Scientist: The target is the electron transfer subunit of bacterial dihydroorotate dehydrogenase B (NAD(+)): MLRFMYKNQYKVKIISNEKLTSRFYRMSFDAGKTIGKVVPGQFIHVRINDMLDPFFRRPFSIFRAKENIEVLYEVVGDGTRILSSKKKGDVVDIIGPLGKGFRLPPKKIKQVVMIAGGVGVAPFLALSDELKKMNYELLLLYGGRTKEHIFNMKEYKANGCRVSVTTDDGSVGIKGRVSKLYSTIKDDPQTTYIYTCGPKPMMASVKEFAEKHGIDGQVSCEEVMACGVGVCKGCSTDTTSGYKTVCYDGPVFDIKDINF

The starting minibinder is: MDPDKEVKIEIWIQRKDGVIRVEVEAKEEGSNKVKMLHQEIKGENIEEQLKKLIKEVLEEFPGKTLQELKIEGNKEKEKMTIYLK

This is the structural model for those sequences.
Amino acid sequence: MLRFMYKNQYKVKIISNEKLTSRFYRMSFDAGKTIGKVVPGQFIHVRINDMLDPFFRRPFSIFRAKENIEVLYEVVGDGTRILSSKKKGDVVDIIGPLGKGFRLPPKKIKQVVMIAGGVGVAPFLALSDELKKMNYELLLLYGGRTKEHIFNMKEYKANGCRVSVTTDDGSVGIKGRVSKLYSTIKDDPQTTYIYTCGPKPMMASVKEFAEKHGIDGQVSCEEVMACGVGVCKGCSTDTTSGYKTVCYDGPVFDIKDINF
Amino acid sequence: MDPDKEVKIEIWIQRKDGVIRVEVEAKEEGSNKVKMLHQEIKGENIEEQLKKLIKEVLEEFPGKTLQELKIEGNKEKEKMTIYLK
């Protein structure tokens, strides 16, 4: 049985809703001061409209949290389609920040590798904002289905990330799955640390790689958020200590603790 | 919780494919704090399980009296709004 959560709810104004590709939008809310401190990897719940359709709130990873709160979303269904039609000045109802975000790497780490699939790249901008303050080699390995599932990585690069891209169809970057880029990862388990977020098969592949090489890391189980159906599916993920709910216990877990 | 302030409880109930999905949001008058719950109900006697859940939700606000109940939507997507004071 899920326990009640005590969170803050806000009516906030949309500052911008920018189309980045045919698939991705970046929405900014006038909420930075009111929502307070955000840990990278946290999310918000958004009430899409005041009507009974879409019915449930939708969760979105916090993309960046500065003066404004920003989310990156993929248009995948009716909820995100309605969200994509909203304009500057529209008022939306949000709850957040929610979830347990990423923890910083252990002290001896020299290389941090962020491995993302699709919209799973979203939480890594805020994470890279924090990581750039420290002296890491930052790699971002970013996979998508087509070039329309890959957006401009300029801000990640500005944070010091060395970005490599794959697409399933080869339309940009290297053709294939993001696993083709694992050879760029230093095989030094004492100084290399992995963060991953994306489709379950990709994260399972990352876990297998990490275990084979003795590399520690964290995973964000945002599969519900990536599919755009929200938390209303009662999503659970298998862990070494039993099933846990992503909305309550996560979304971020140690990679060794998640069973895919 | 202020004993003189109204509490608004919103319960979104979706029934689909033998499963009930529930979102609860409860908020005291004048507060930005929301008490929230998400639950999926499945298996046997799902309507009885739902009634038990709603009772448990109301029990989180002891000493309050029902002032108003609004029901919107349809059999598949039902929203209950409950005002207690």

Colleague: All structures and binding effects here are computer predictions, not laboratory measurements.

Scientist: Binder loop residue N32 makes a backbone-to-backbone hydrogen bond with target Q9. What does N32Q do?

Colleague: It is predicted to be strongly deleterious, and the mutant has no reliable placement on the target. One extra methylene need not break a backbone bond, so the cause is unclear.

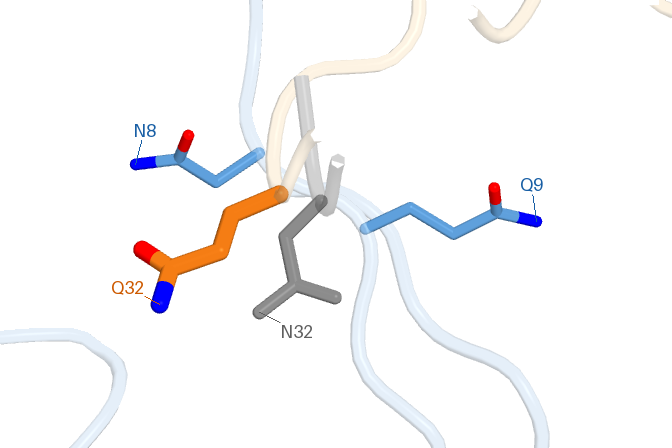
N32Q overlaid on the parent's pose near target N8 and Q9, with the old side chain gray, the new one orange and target residues blue. Only one of the repeated predictions is pictured each time, with dashes for its possible hydrogen bonds; the discussion ignores those that don't recur across predictions.

Scientist: Binder K33, on strand 3, only grazes target K7 and N8. What about K33R?

Colleague: The prediction is neutral, so the parent stays. Arginine lies against target Y6 and hydrogen-bonds to its backbone, to no evident advantage.

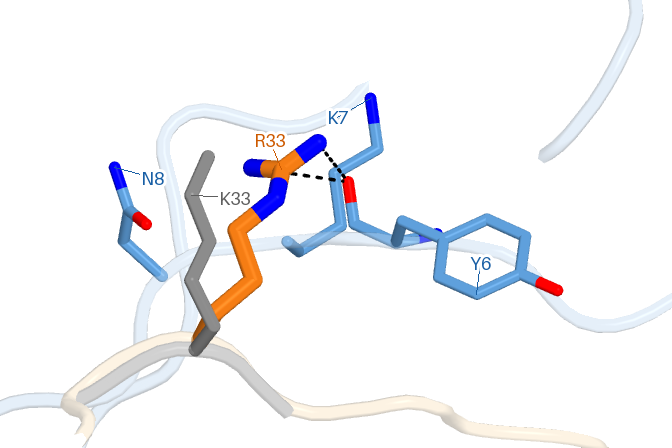
K33R beside target Y6, K7 and N8.

Scientist: Next come E25K, K27N and E72H together. On binder strand 2, E25 forms salt bridges with target R47 and R57, and K27 hydrogen-bonds to target Q9. E72, on strand 4, brushes target L52.

Colleague: This mutant underperforms in silico and is dropped. The pose changes, positions 25 and 27 lose their steady contacts, and H72 meets target F4 and Y6. Lysine facing two arginines plausibly causes repulsion, though the swaps can't be separated.

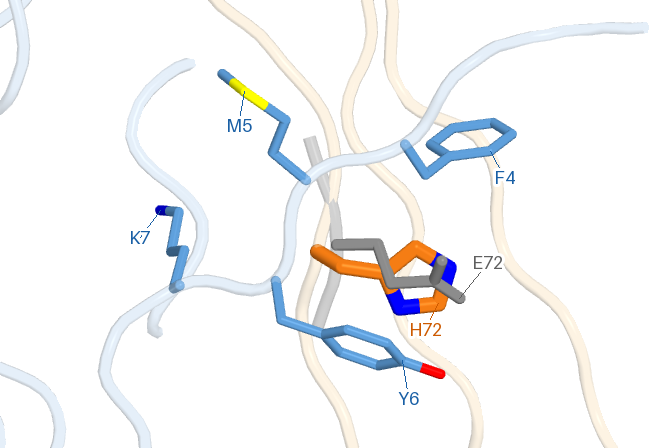
E72H near target F4, M5, Y6 and K7, with the old binder overlaid on the new pose.

Scientist: And R21K, K33R and E78N? Binder R21, on strand 2, rests on target F56. K33 skims target K7 and N8, and E78, on strand 5, skims target F55.

Colleague: They score level with the parent and aren't kept. Lysine still reaches F56, and the other two positions remain marginal. Binder H38 loses its contact with target V231 at no clear cost.

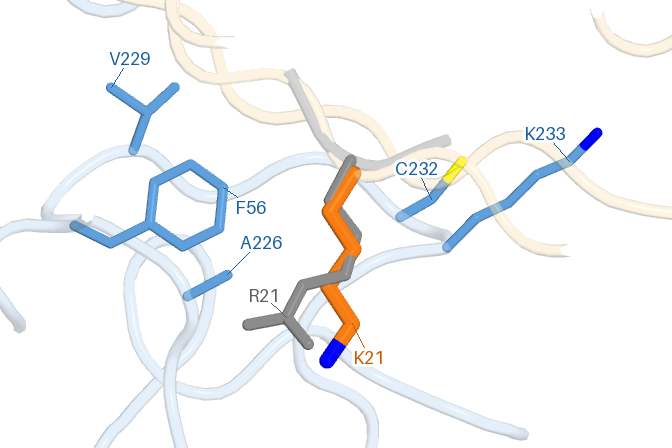
R21K with target F56, V229 and K233.

Scientist: Now K33Q, H38F and K77W. Besides the peripheral K33, that changes strand 3's H38, against target V231, and strand 5's K77, which pairs with target D53 and leans on F55.

Colleague: The combination scores below the parent. Q33 stays peripheral, F38 meets target M5, H45 and C232, and W77 covers target L52, D53, F55 and F56. Losing the salt bridge may hurt, as may binder Q14 losing F55, but no swap is isolated.

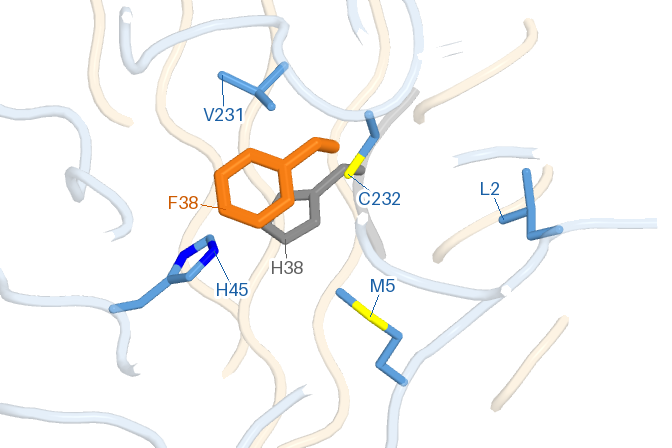
H38F among target M5, H45, V231 and C232.

Scientist: Binder E23, on strand 2, has a salt bridge to target R47 and touches F56. How does E23W fare?

Colleague: It outperforms the parent in silico and replaces it. Tryptophan lies against target H45, F56 and R57. A broad ring suits aromatic neighbours and arginine's flat end, which probably more than repays the lost salt bridge.

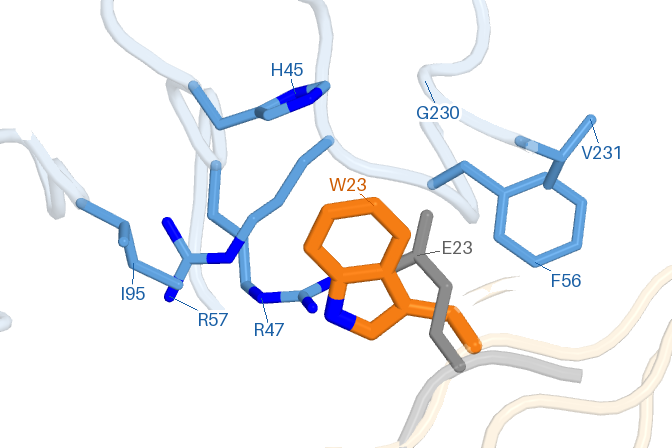
E23W among target H45, R47, F56 and R57.

Scientist: Next are K35R, L37A and H38F, all on binder strand 3. K35 contacts target F4 and Y6, and L37 contacts L2, R3 and F4. H38 now touches target G230, V231 and C247, hydrogen-bonding to G230's backbone.

Colleague: The trio is predicted to be beneficial and is carried forward. R35 keeps both aromatic partners, and A37 keeps L2 and F4. F38 touches target C232 and makes a backbone hydrogen bond to Y248, while binder E25 gains target I95. The strand may sit better, but no single swap can take the credit.

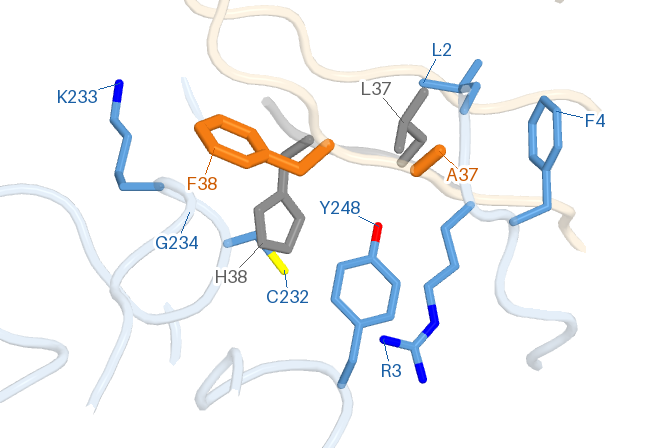
H38F and L37A with target L2, R3, F4, C232 and Y248.

Scientist: What about N32Q, K33E and R35M? Binder N32 has its backbone bond to target Q9, K33 now hydrogen-bonds to target N8, and R35 lies on target F4 and Y6.

Colleague: Together they are predicted to be neutral, leaving the parent in place. Q32 keeps the bond and adds target Y10, E33 touches Y6, and M35 holds both rings. So glutamine can fit at 32, and its earlier penalty seems to depend on context.

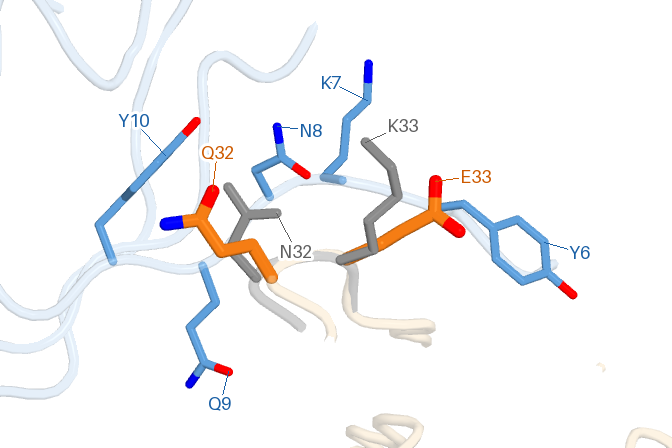
N32Q and K33E along target Y6, K7, N8, Q9 and Y10.

Scientist: And R35F alone, against those same target rings, F4 and Y6?

Colleague: It scores below the parent and is set aside. Phenylalanine touches the same two residues, so the contacts don't explain it. Perhaps flexible lysine, arginine and methionine fit here more easily than a rigid ring.

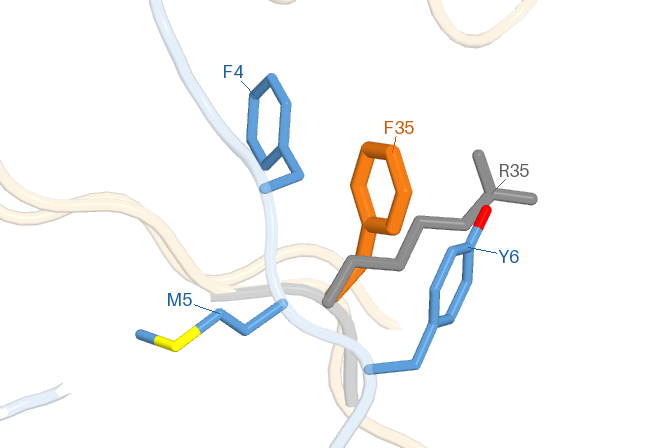
R35F beside target F4, M5 and Y6.

Scientist: Binder Q14, on strand 1, sits against target F55 and F56. What happens with Q14M?

Colleague: It ties with the parent in silico and isn't adopted. Methionine keeps both contacts, suggesting that reach matters more than polarity. Elsewhere, binder E60 gains a hydrogen bond to target Y6.

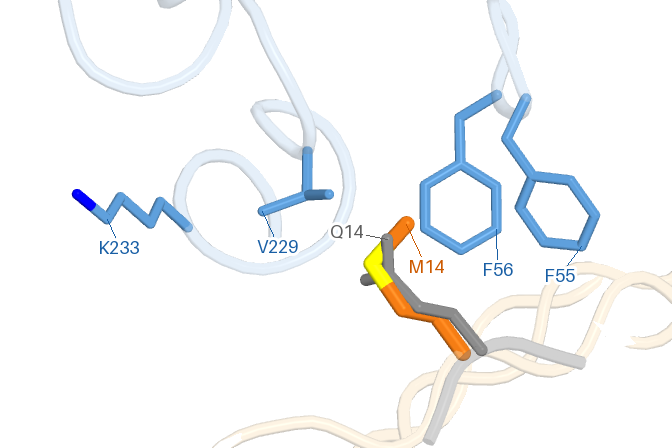
Q14M near target F55 and F56.

Scientist: Binder F38 touches target C232 and has that backbone bond to Y248. How about F38E?

Colleague: The predicted effect is neutral, so phenylalanine stays. Glutamate preserves the bond and rests on target V229 and Y248. A ring appears dispensable here.

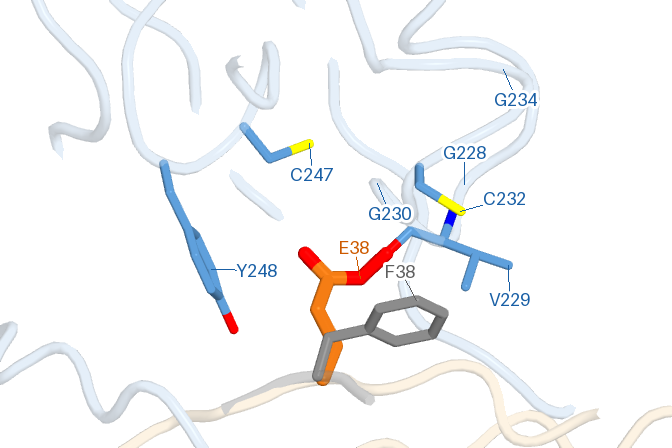
F38E near target V229, C232 and Y248.

Scientist: Binder E25 bridges target R47 and R57 and touches I95. What does E25S do?

Colleague: It underperforms in silico, and glutamate stays. Short, uncharged serine finds no lasting partner, and binder W12, Q14 and R21 all lose target F56 despite some new contacts nearby. Together with the E25K mutant, this suggests the negative charge anchors the sheet.

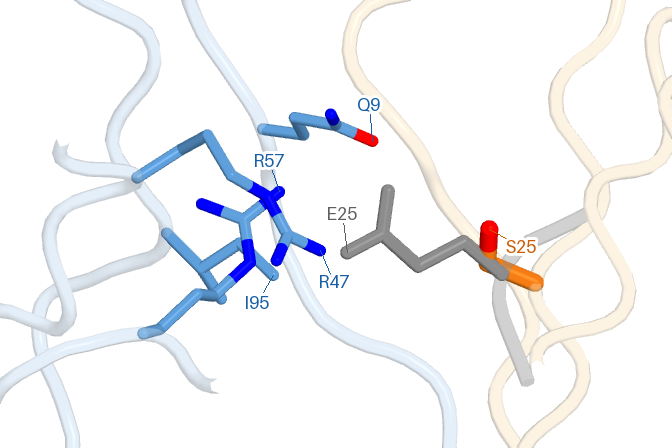
E25S with target R47, R57 and I95.

Scientist: Binder A26, on strand 2, has no consistent target contact. And A26G?

Colleague: It scores above the parent and takes its place. Glycine makes no steady contact either, though binder W12 gains target L52 and E60 bonds to target Y6. Both contacts also appear in mutants that bring no gain, so they hardly explain it. A subtle relaxation of the strand is one possibility.

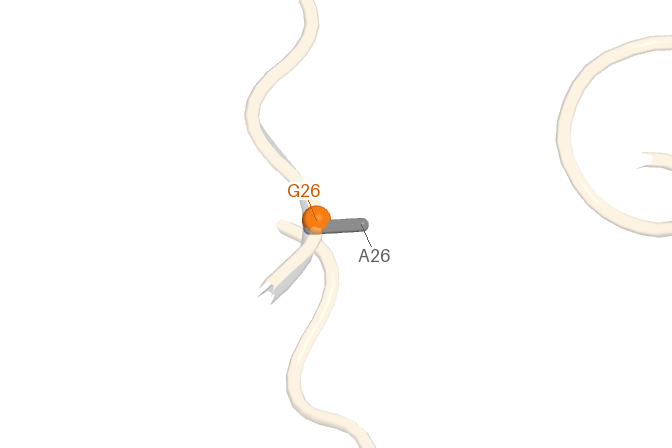
A26G, with no target residue close enough to be drawn.

Scientist: Binder K33 is again only grazing target K7 and N8. What about K33W?

Colleague: That is predicted to be deleterious and is dropped. Tryptophan covers target Y6, K7 and N8, but binder V34 and M36 stop packing against K7. Its bulk may disturb the neighbouring strand pairing.

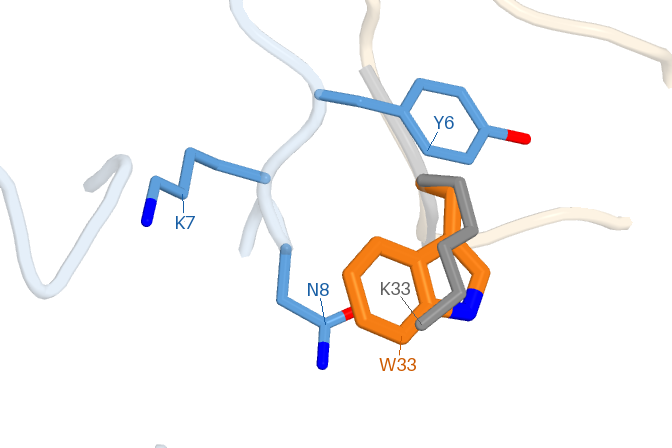
K33W against target Y6, K7 and N8.

Scientist: Binder Q39, on strand 3, rests on target L2. How does Q39D do?

Colleague: It scores about even with the parent, which stays. The shorter aspartate scarcely reaches target M1 and L2, while binder F38 gains target M5, C247 and Y248, perhaps offsetting the loss.

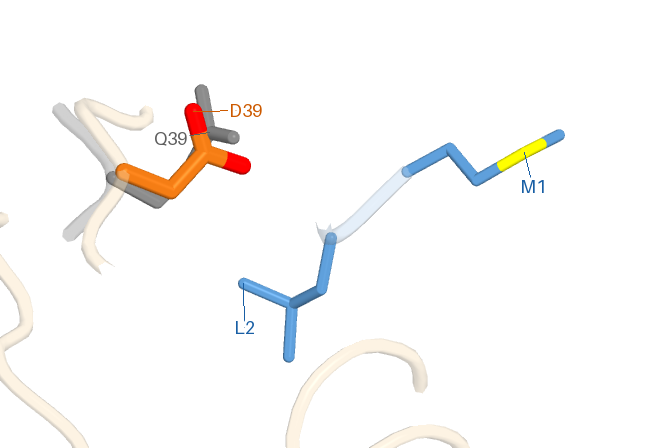
Q39D near target M1 and L2.

Scientist: Which design is best overall?

Colleague: The one carrying E23W, A26G, K35R, L37A and H38F. It scores far above the start, with a confidently predicted interface: MDPDKEVKIEIWIQRKDGVIRVWVEGKEEGSNKVRMAFQEIKGENIEEQLKKLIKEVLEEFPGKTLQELKIEGNKEKEKMTIYLK

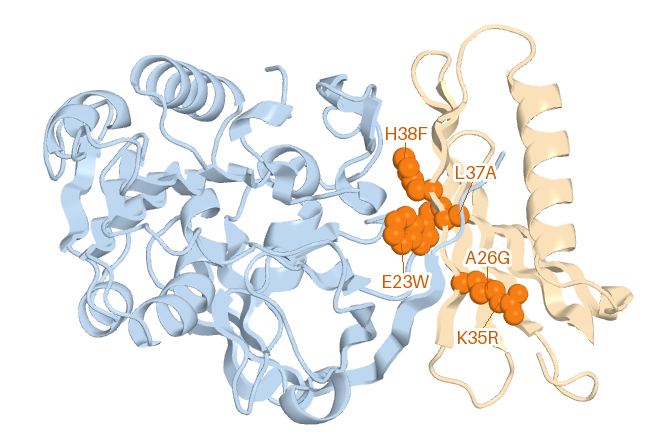
The final complex, with the target pale blue, the binder pale orange and side chains that differ from the start as orange spheres.

Scientist: So what does this target want from a binder?

Colleague: The predictions favor backbone pairing of binder N32, V34 and M36 with target Q9, K7 and M5. Alongside it, they favor glutamate at binder 25 facing target R47 and R57, and tryptophan at 23 against target H45, F56 and R57. Binder W12, Q14 and R21 cover the patch around target F56, and helix residues L53, E56 and E60 meet the target's N-terminal stretch.

They also favor a long, flexible side chain at binder 35 and glycine at 26, while 14, 38 and 39 tolerate the alternatives tried. Alanine at 37 is supported only in combination. They argue against removing the negative charge at 25 or placing bulky rings at 33 or 35, and extra contacts alone don't ensure better predicted binding.